# Fitting a minibinder to a helical surface of a DUF3791 protein

This site on a DUF3791 domain-containing protein mixes two kinds of chemistry. Its helices present isoleucine, methionine and aromatic side chains, which favor burial, right beside lysines, arginines and acids, which need water or a polar partner. A binder has to cover the first group without stranding the second.

Target sequence: MLHRKLNTRGLDAFSESDEERMSKIIIFAYVSSTAVDMDYDIKDKMEWTIIFIREFGRKYGLSMKQAFNYLSRFKGIDFIDRHYDYVHTQSFASMVDDIAEYCHRHGGALV

Starting binder, with 63 residues and three helices: NKKKKRKLWKKILLPIAKKVIGVDEEGLSEEILEEIIEFVEEELENDDDVDFDEEDYAELLEQ

Backbone model:
Amino acid sequence: MLHRKLNTRGLDAFSESDEERMSKIIIFAYVSSTAVDMDYDIKDKMEWTIIFIREFGRKYGLSMKQAFNYLSRFKGIDFIDRHYDYVHTQSFASMVDDIAEYCHRHGGALV
Amino acid sequence: NKKKKRKLWKKILLPIAKKVIGVDEEGLSEEILEEIIEFVEEELENDDDVDFDEEDYAELLEQ
């Protein structure tokens, strides 16, 4: 209820005509309709992350469950979520290395 | 067999969805979930470089 009510930035209708238009253009460049496009962003993110978890586990000798639990605990999933626009453009091998280092700096013990 | 495999993938994918994008079962449409399951089956089982190990699958079952 409160979150779908428009973020507080959206209530500033007095100055948002250009930024609102730019936001719609950016969303339009990604998507054809809002609800369907949000589902496809979720789908793309899920599919990339699943393959990543598998490749991470392959490198470190972990099952997918073990890799997922490690990545969840030590901020690896958070990194993917926050930086997805960059992350999904990189090779899996490169991101496994980078995210393993990130997890290690956040308390992980794989390396 | 297909029914059990699909049920297994739902058990695997929902925890991942909750963690990755913060949605639970109600926030993920059934159609999108089915498409993700189809992707996983195709990409992980048919790619020589991406071998879906029954061991990985069984581990996720224990959730």
């Amino acid at each position: 209820m409160l979150h779908r009510k428009l973020n507080t930035r959206g209530l500033d209708a007095f100055s948002e005509s250009d930024e609102e238009r730019m936001s719609k253009i950016i969303i339009f460049a990604y998507v054809s309709s809002t609800a369907v496009d949000m589902d496809y962003d979720i789908k793309d993110k899920m599919e990339w992350t699943i393959i990543f978890i598998r490749e991470f586990g392959r490198k470190y000798g972990l099952s997918m469950k073990q890799a997922f639990n490690y990545l969840s605990r030590f901020k690896g999933i958070d990194f993917i979520d926050r930086h997805y626009d960059y992350v999904h453009t990189q090779s899996f091998a490169s991101m496994v290395d980078d995210i393993a280092e990130y997890c290690h700096r956040h308390g992980g013990a794989l390396v | 067999n297909k029914k059990k495999k699909r049920k297994l993938w739902k058990k695997i994918l929902l925890p991942i969805a909750k963690k990755v994008i913060g949605v639970d079962e109600e926030g993920l449409s059934e159609e999108i979930l089915e498409e993700i399951i189809e992707f996983v089956e195709e990409e992980l089982e048919n790619d020589d470089d991406v071998d879906f190990d029954e061991e990985d699958y069984a581990e996720l079952l224990e959730q």

Binding has not been measured here, so every structure and outcome is a computed prediction. Each variant is compared with the parent sequence, meaning the best design up to that point, and all replacements are in the binder.

## Helix 2 and its flanking helices

Variant 1 combines I21E, I32E, F39K and V50I. In the binder, I21 of helix 1 rests on target I42 and K45. On helix 2, I32 meets target D39 and K43, and F39 meets target E47 and I51, while loop residue V50 touches target R54. The variant is inferior by the score and is dropped. It has no reliable pose to inspect, but putting charges at nonpolar contacts probably weakens the packing.

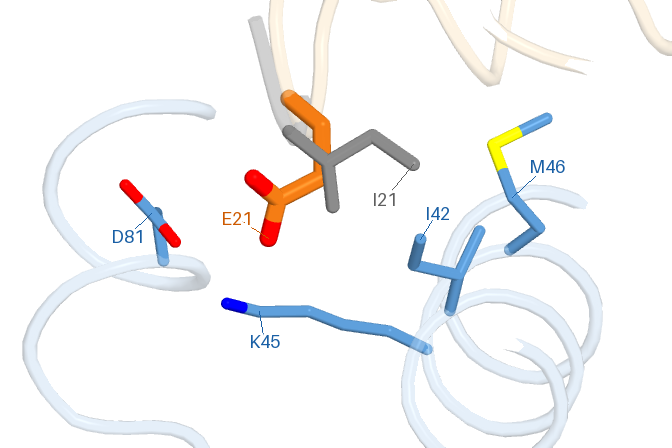
I21E, laid onto the parent's pose near target I42, K45, M46 and D81, with the old side chain gray, the new one orange and target residues blue. Here and below, any dashes link polar atoms that lie close in one sampled model; the text follows the consensus of the predictions, so the two can differ.

Variant 2 makes the single replacement L44F on helix 2, where leucine touches target R54. It is expected to be a stronger binder and becomes the parent sequence. Phenylalanine keeps that contact and also reaches target I50, I51 and M64, so the larger ring seems to cover nonpolar surface beyond leucine's reach.

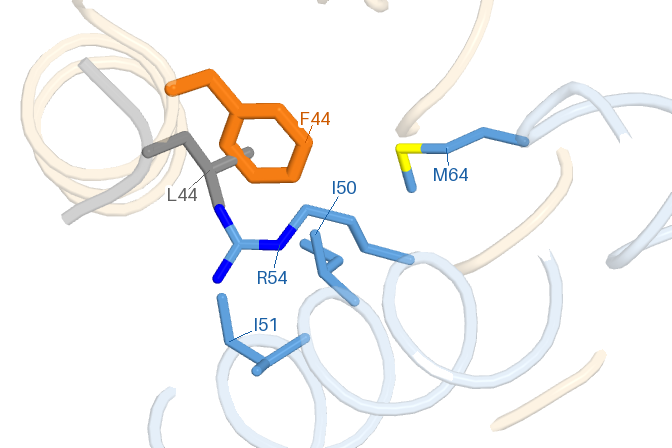
L44F beside target I50, I51, R54 and M64.

Variant 3 tries L60M on helix 3, where leucine now only grazes target N69. The score is essentially unchanged, and the parent sequence stays. Methionine finds no lasting contact, which may be why it adds nothing here.

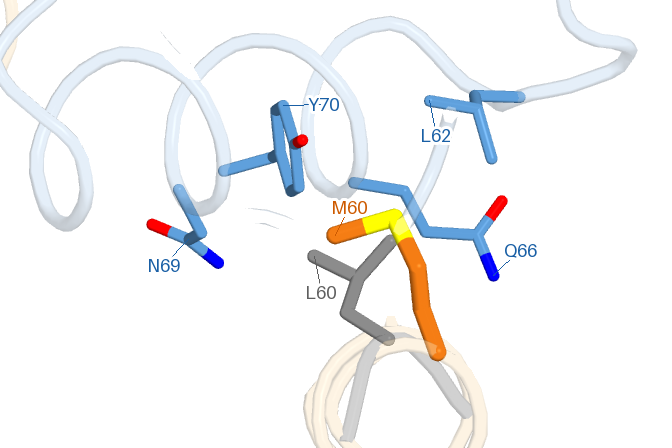
L60M near target L62, Q66, N69 and Y70.

## The end of helix 1 and the loops

Variant 4 brings together L8I, I21W, V50A and L60M. Binder I21 lies against target I42, K45 and M46, binder L60 grazes target N69, and binder L8 and V50 have no stable contact. This combination is superior by the score, and all four replacements carry forward.

W21 spans target I42, K45, I80, D81 and Y84 and hydrogen bonds to target T49. An indole offers both a broad face and an NH donor, which plausibly suits this partly polar spot. Binder M60 now rests on target F68, A50 brushes target M64, and I8 remains out of contact. Nearby, binder V23 gains target I42, while binder K19 and V20 give up some packing. This variant alone cannot assign the credit.

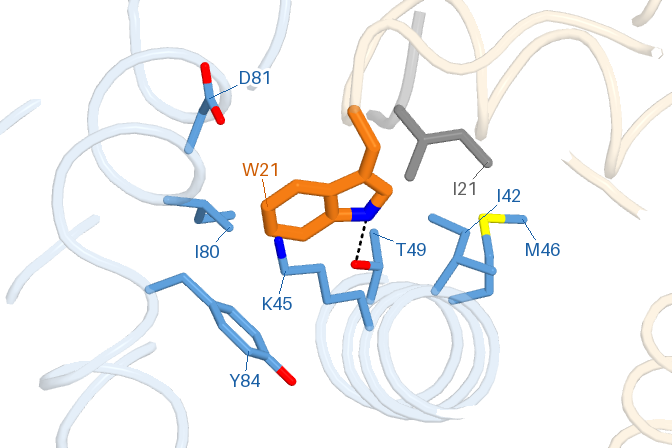
I21W among target I42, K45, M46, T49, I80, D81 and Y84.

Variant 5 is D49G, at a loop aspartate that forms a salt bridge with target R58. It scores level with the parent sequence and is not kept. Glycine has no steady partner, and some packing elsewhere lapses, including binder F44 on target I50. The bridge may be worth little, as is common where water competes for the charges.

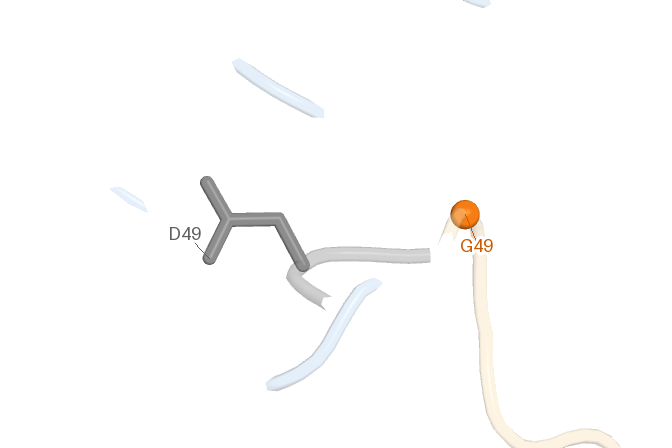
D49G, with the old binder laid onto the new pose and no target residue close enough to draw.

Variant 6 carries W21T, E26R, F39H and F52W. Binder W21 occupies the site around target T49, F39 covers target E47 and I51, and loop residue F52 touches target M64 and K65. Binder E26, in the first loop, has no regular contact. The prediction is for a much weaker binder, so the parent sequence stands. No dependable pose emerges. Losing the indole is a plausible cause, although the other replacements may contribute.

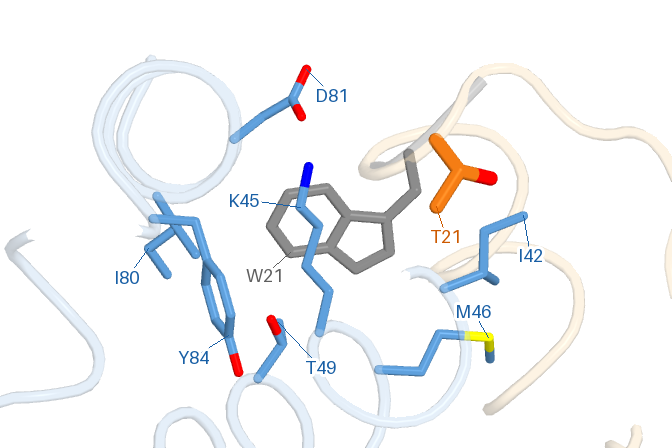
W21T with target I42, K45, M46, T49, I80, D81 and Y84.

## The helix faces along target M46 and F68

Variant 7 introduces I36L on helix 2, where isoleucine sits against target K43 and M46. The score hardly distinguishes it from the parent sequence, which is retained. Leucine touches the same residues amid small rearrangements elsewhere, suggesting that either branching pattern fits.

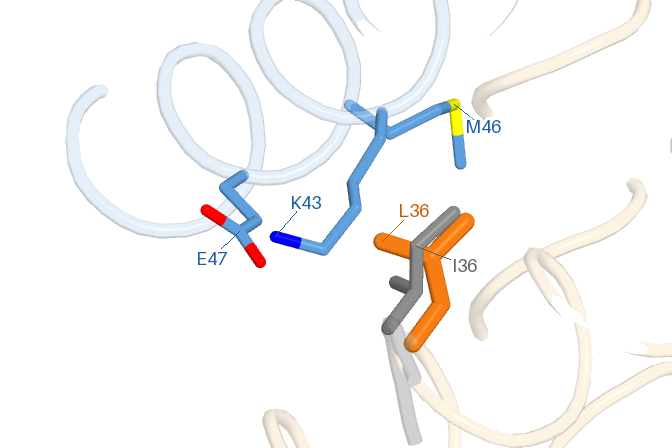
I36L against target K43, M46 and E47.

Variant 8, M60L, restores the original residue where methionine contacts target F68. It is far inferior by the score and is discarded. The binder can no longer be placed with confidence. Methionine's flexible, unbranched chain may fit against the ring in a way leucine cannot. The two were equivalent in variant 3, so the preference appears to depend on the other replacements from variant 4.

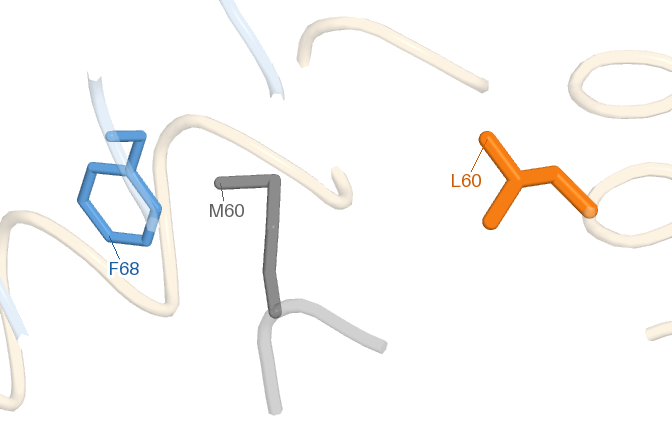
M60L, laid onto the parent's pose beside target F68.

Variant 9 combines K19Y, W21I, I32S and F44L. On helix 1, K19 touches target F68 and W21 hydrogen bonds to target T49. On helix 2, I32 meets target D39, Y40 and K43, and F44 meets target I50, R54 and M64. Much weaker binding is expected, and none of these replacements is kept. The pose is uncertain, but shrinking both binder W21 and F44 probably removes important packing.

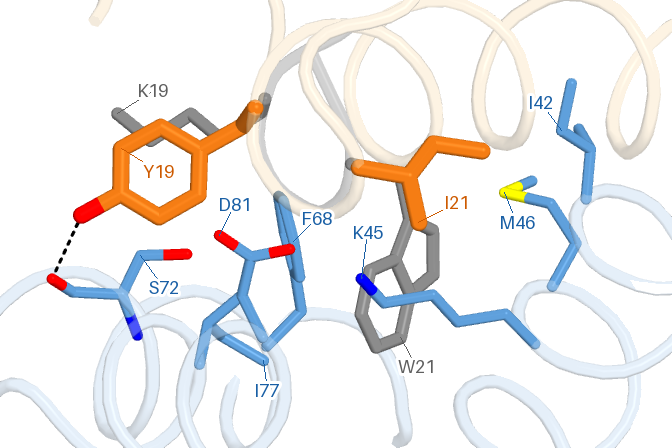
W21I and K19Y near target I42, K45, M46, F68, S72, I77 and D81.

Variant 10 makes P15V, I32V, I36L and D49G. Binder P15, in helix 1, has no stable contact. I32 touches target D39, Y40 and K43, I36 touches target K43 and M46, and D49 pairs with target R58. By the score this variant is superior, and it becomes the parent sequence.

V15 lightly touches target F68, V32 loses target Y40, L36 keeps the same partners, and G49 gives up the salt bridge. These contacts do not explain the gain. I36L and D49G were each neutral alone, and proline lacks the backbone NH that a helix uses, so a more regular helix 1 is one possibility that no variant isolates.

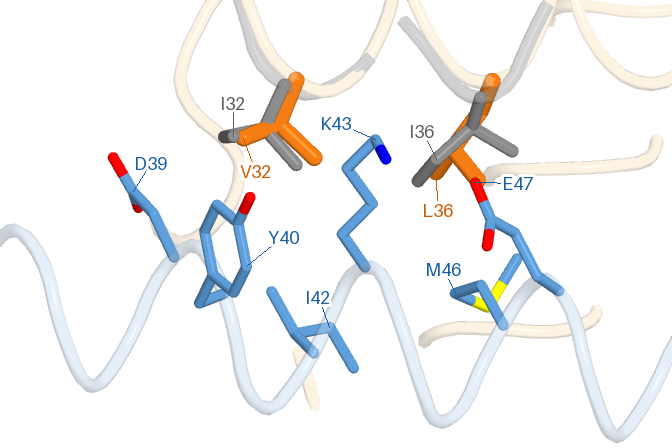
I32V and I36L along target D39, Y40, I42, K43, M46 and E47.

Variant 11 contains L13T, L36E, E43Y and M60Q. Binder L13, on helix 1, covers target M46 and I50, L36 meets target K43 and M46, and M60 meets target F68. Binder E43, on helix 2, touches target I51 and holds target R54 through a salt bridge and a backbone hydrogen bond. The result is far inferior by the score and is set aside.

The pose shifts. T13 loses target I50, E36 sits near the like charge of target E47, Y43 keeps only packing contacts, and Q60 trades target F68 for a hydrogen bond to target N69. Repulsion and reduced nonpolar burial could both be responsible.

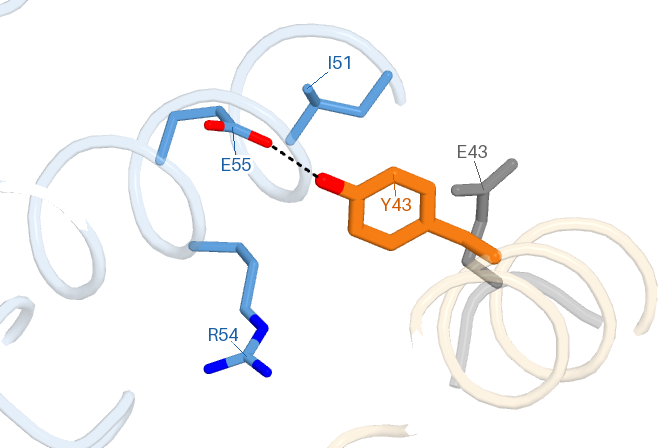
E43Y beside target I51, R54 and E55.

## The C-terminus, helix 1 and the first loop

Variant 12 shortens the binder's last residue with Q63N, where glutamine lies against target N69. Predicted binding is about the same, and glutamine stays. Asparagine hydrogen bonds to the same residue, apparently an even exchange at the chain's end.

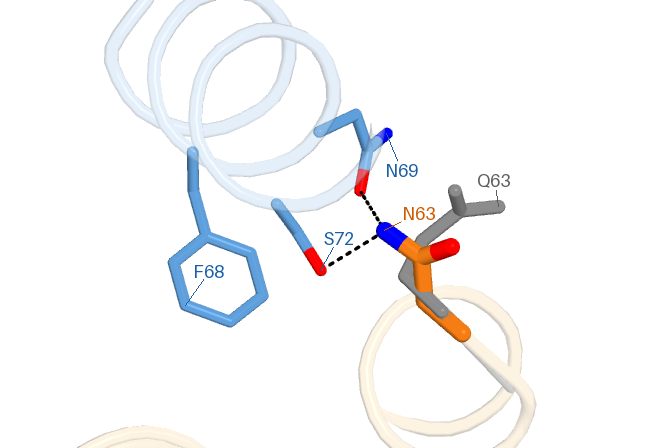
Q63N near target F68, N69 and S72.

Variant 13 joins I16M, V20Y, V32S and M60Q. On helix 1, I16 contacts target M46 and T49, and V20 contacts target T49 and I77. Binder V32 meets target D39 and K43, and M60 meets target F68. This is expected to be a far weaker binder and goes no further. With no trustworthy pose, the cause is open: tyrosine may crowd a valine-sized space, while serine and glutamine offer less nonpolar surface.

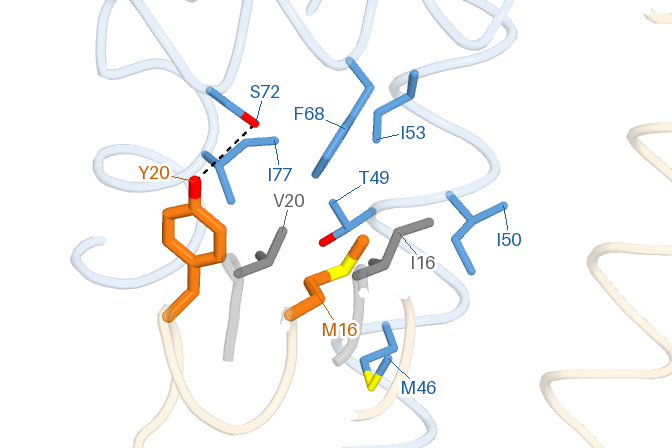
V20Y and I16M with target M46, T49, I50, I53, F68, S72 and I77.

Variant 14 places L28I in the first loop, where leucine leans on target I42. The score shows no real change, so leucine remains. Isoleucine preserves the contact, and binder S29 adds a backbone hydrogen bond to target D39. The two isomers seem to serve equally well.

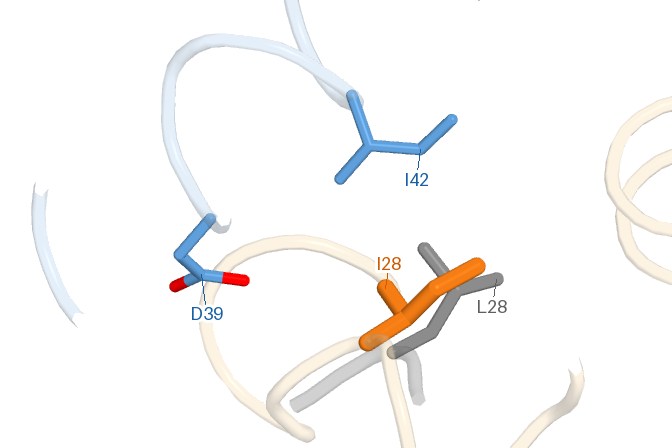
L28I beside target D39 and I42.

Variant 15 tests W21L alone, replacing the ring that reaches from target I42 to Y84 and bonds to target T49. It is inferior by the score, and tryptophan is retained. Leucine contacts target I42, K45 and M46 but misses target I80, D81 and Y84, and its side chain cannot donate a hydrogen bond. Binder V23 also loses target I42. This comparison isolates a benefit of tryptophan, probably from its reach and its NH.

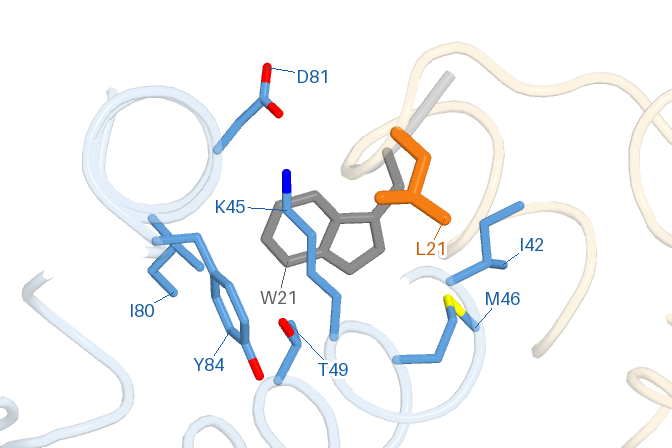
W21L among target I42, K45, M46, T49, I80, D81 and Y84.

## Around target I50, M64 and K65

Variant 16 puts D48P in the loop after helix 2, where aspartate has no persistent target contact. It is expected to be a much stronger binder and takes over as the parent sequence. Proline makes no steady contact either, but binder A50 now rests on target M64, M60 on target K65, and Q63 on target S72. Because proline restricts the backbone, it may hold the loop in a shape that seats helix 3 better. Removing a charge from an acidic stretch could also help.

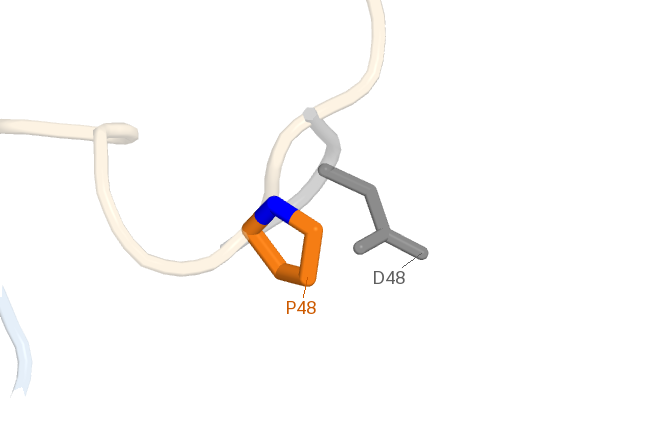
D48P, with no target residue near enough to draw.

Variant 17 is L13F, at the helix 1 leucine over target M46 and I50. It is neither superior nor inferior by the score and is not adopted. The ring touches the same residues, so its extra bulk seems to find nothing new to cover.

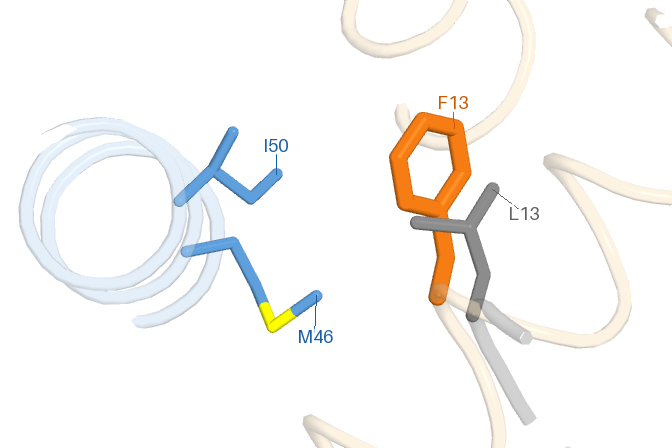
L13F against target M46 and I50.

Variant 18 reverses a charge on helix 3 with E59K, where glutamate lies along target K65 and forms a salt bridge with it. Far weaker binding is predicted, and glutamate stays. The new lysine has no stable contact, probably because like charges repel. Binder I16 also loses target F68, while target M64 loses both its packing with binder A50 and its backbone hydrogen bond with binder G49.

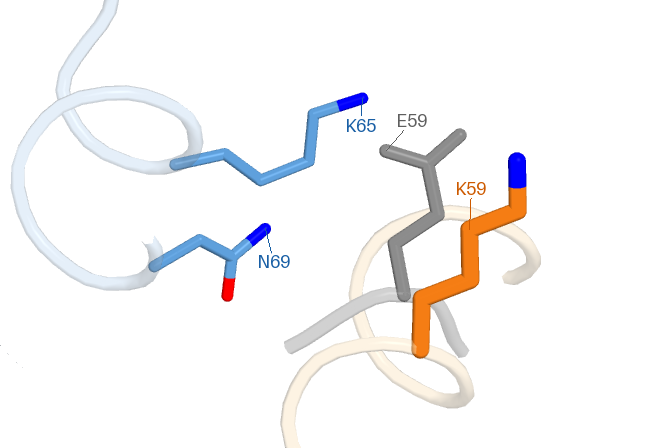
E59K near target K65 and N69.

Variant 19 makes A50V in the second loop, where alanine sits against target M64. The variant is inferior by the score, leaving the parent sequence in place. Valine still touches that methionine, but the backbone hydrogen bond from binder G49 disappears, as do the contacts of binder I16 with target F68 and binder Q63 with target S72. A branched side chain may keep the loop from approaching closely.

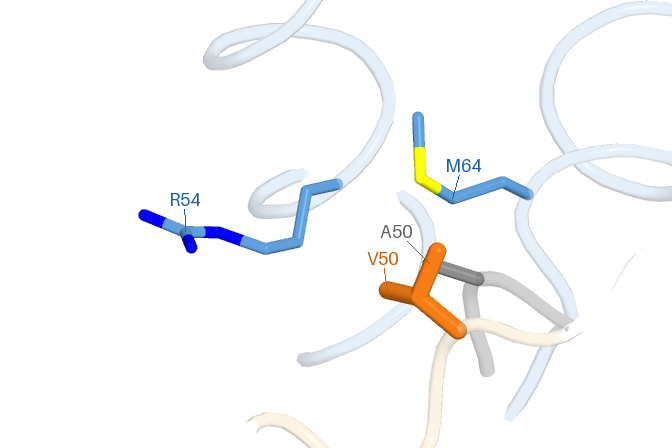
A50V beside target R54 and M64.

## The whole interface

The best design overall is variant 16, which is far superior to the starting binder by the score and has a confidently predicted interface. It carries L8I, P15V, I21W, I32V, I36L, L44F, D48P, D49G, V50A and L60M.

Final sequence: NKKKKRKIWKKILLVIAKKVWGVDEEGLSEEVLEELIEFVEEEFENDPGADFDEEDYAEMLEQ

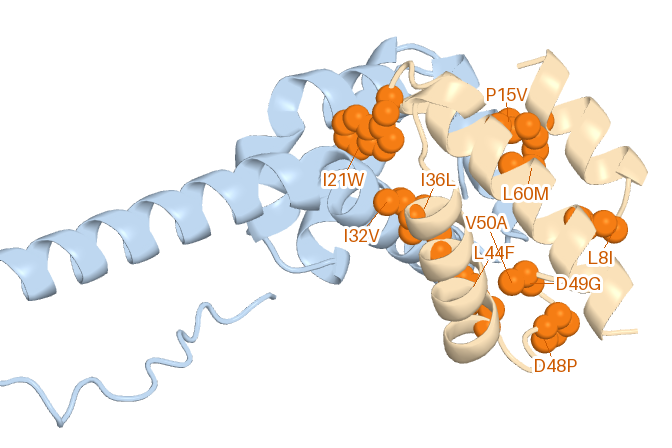
The final complex, with the target pale blue, the binder pale orange and side chains that differ from the start as orange spheres.

The predictions favor large aromatics at binder positions 21 and 44: tryptophan to reach target I80 and Y84 and bond to target T49, and phenylalanine to span target I50, R54 and M64. Between them, nonpolar residues at binder 13, 16, 20, 36 and 39 cover the helix bearing target M46 and I50, with some freedom of shape at 13 and 36. Against target F68, methionine is preferred to leucine at binder 60 in the later background.

They also favor an acid at binder 59 facing target K65, and a second loop with proline at 48 and a small residue at 50, lying close to target M64. The clearest things to avoid are a positive charge at binder 59, leucine at 21 or 60, and valine at 50. Charged or polar replacements along the nonpolar face are disfavored too, although that evidence comes only from variants with several changes at once.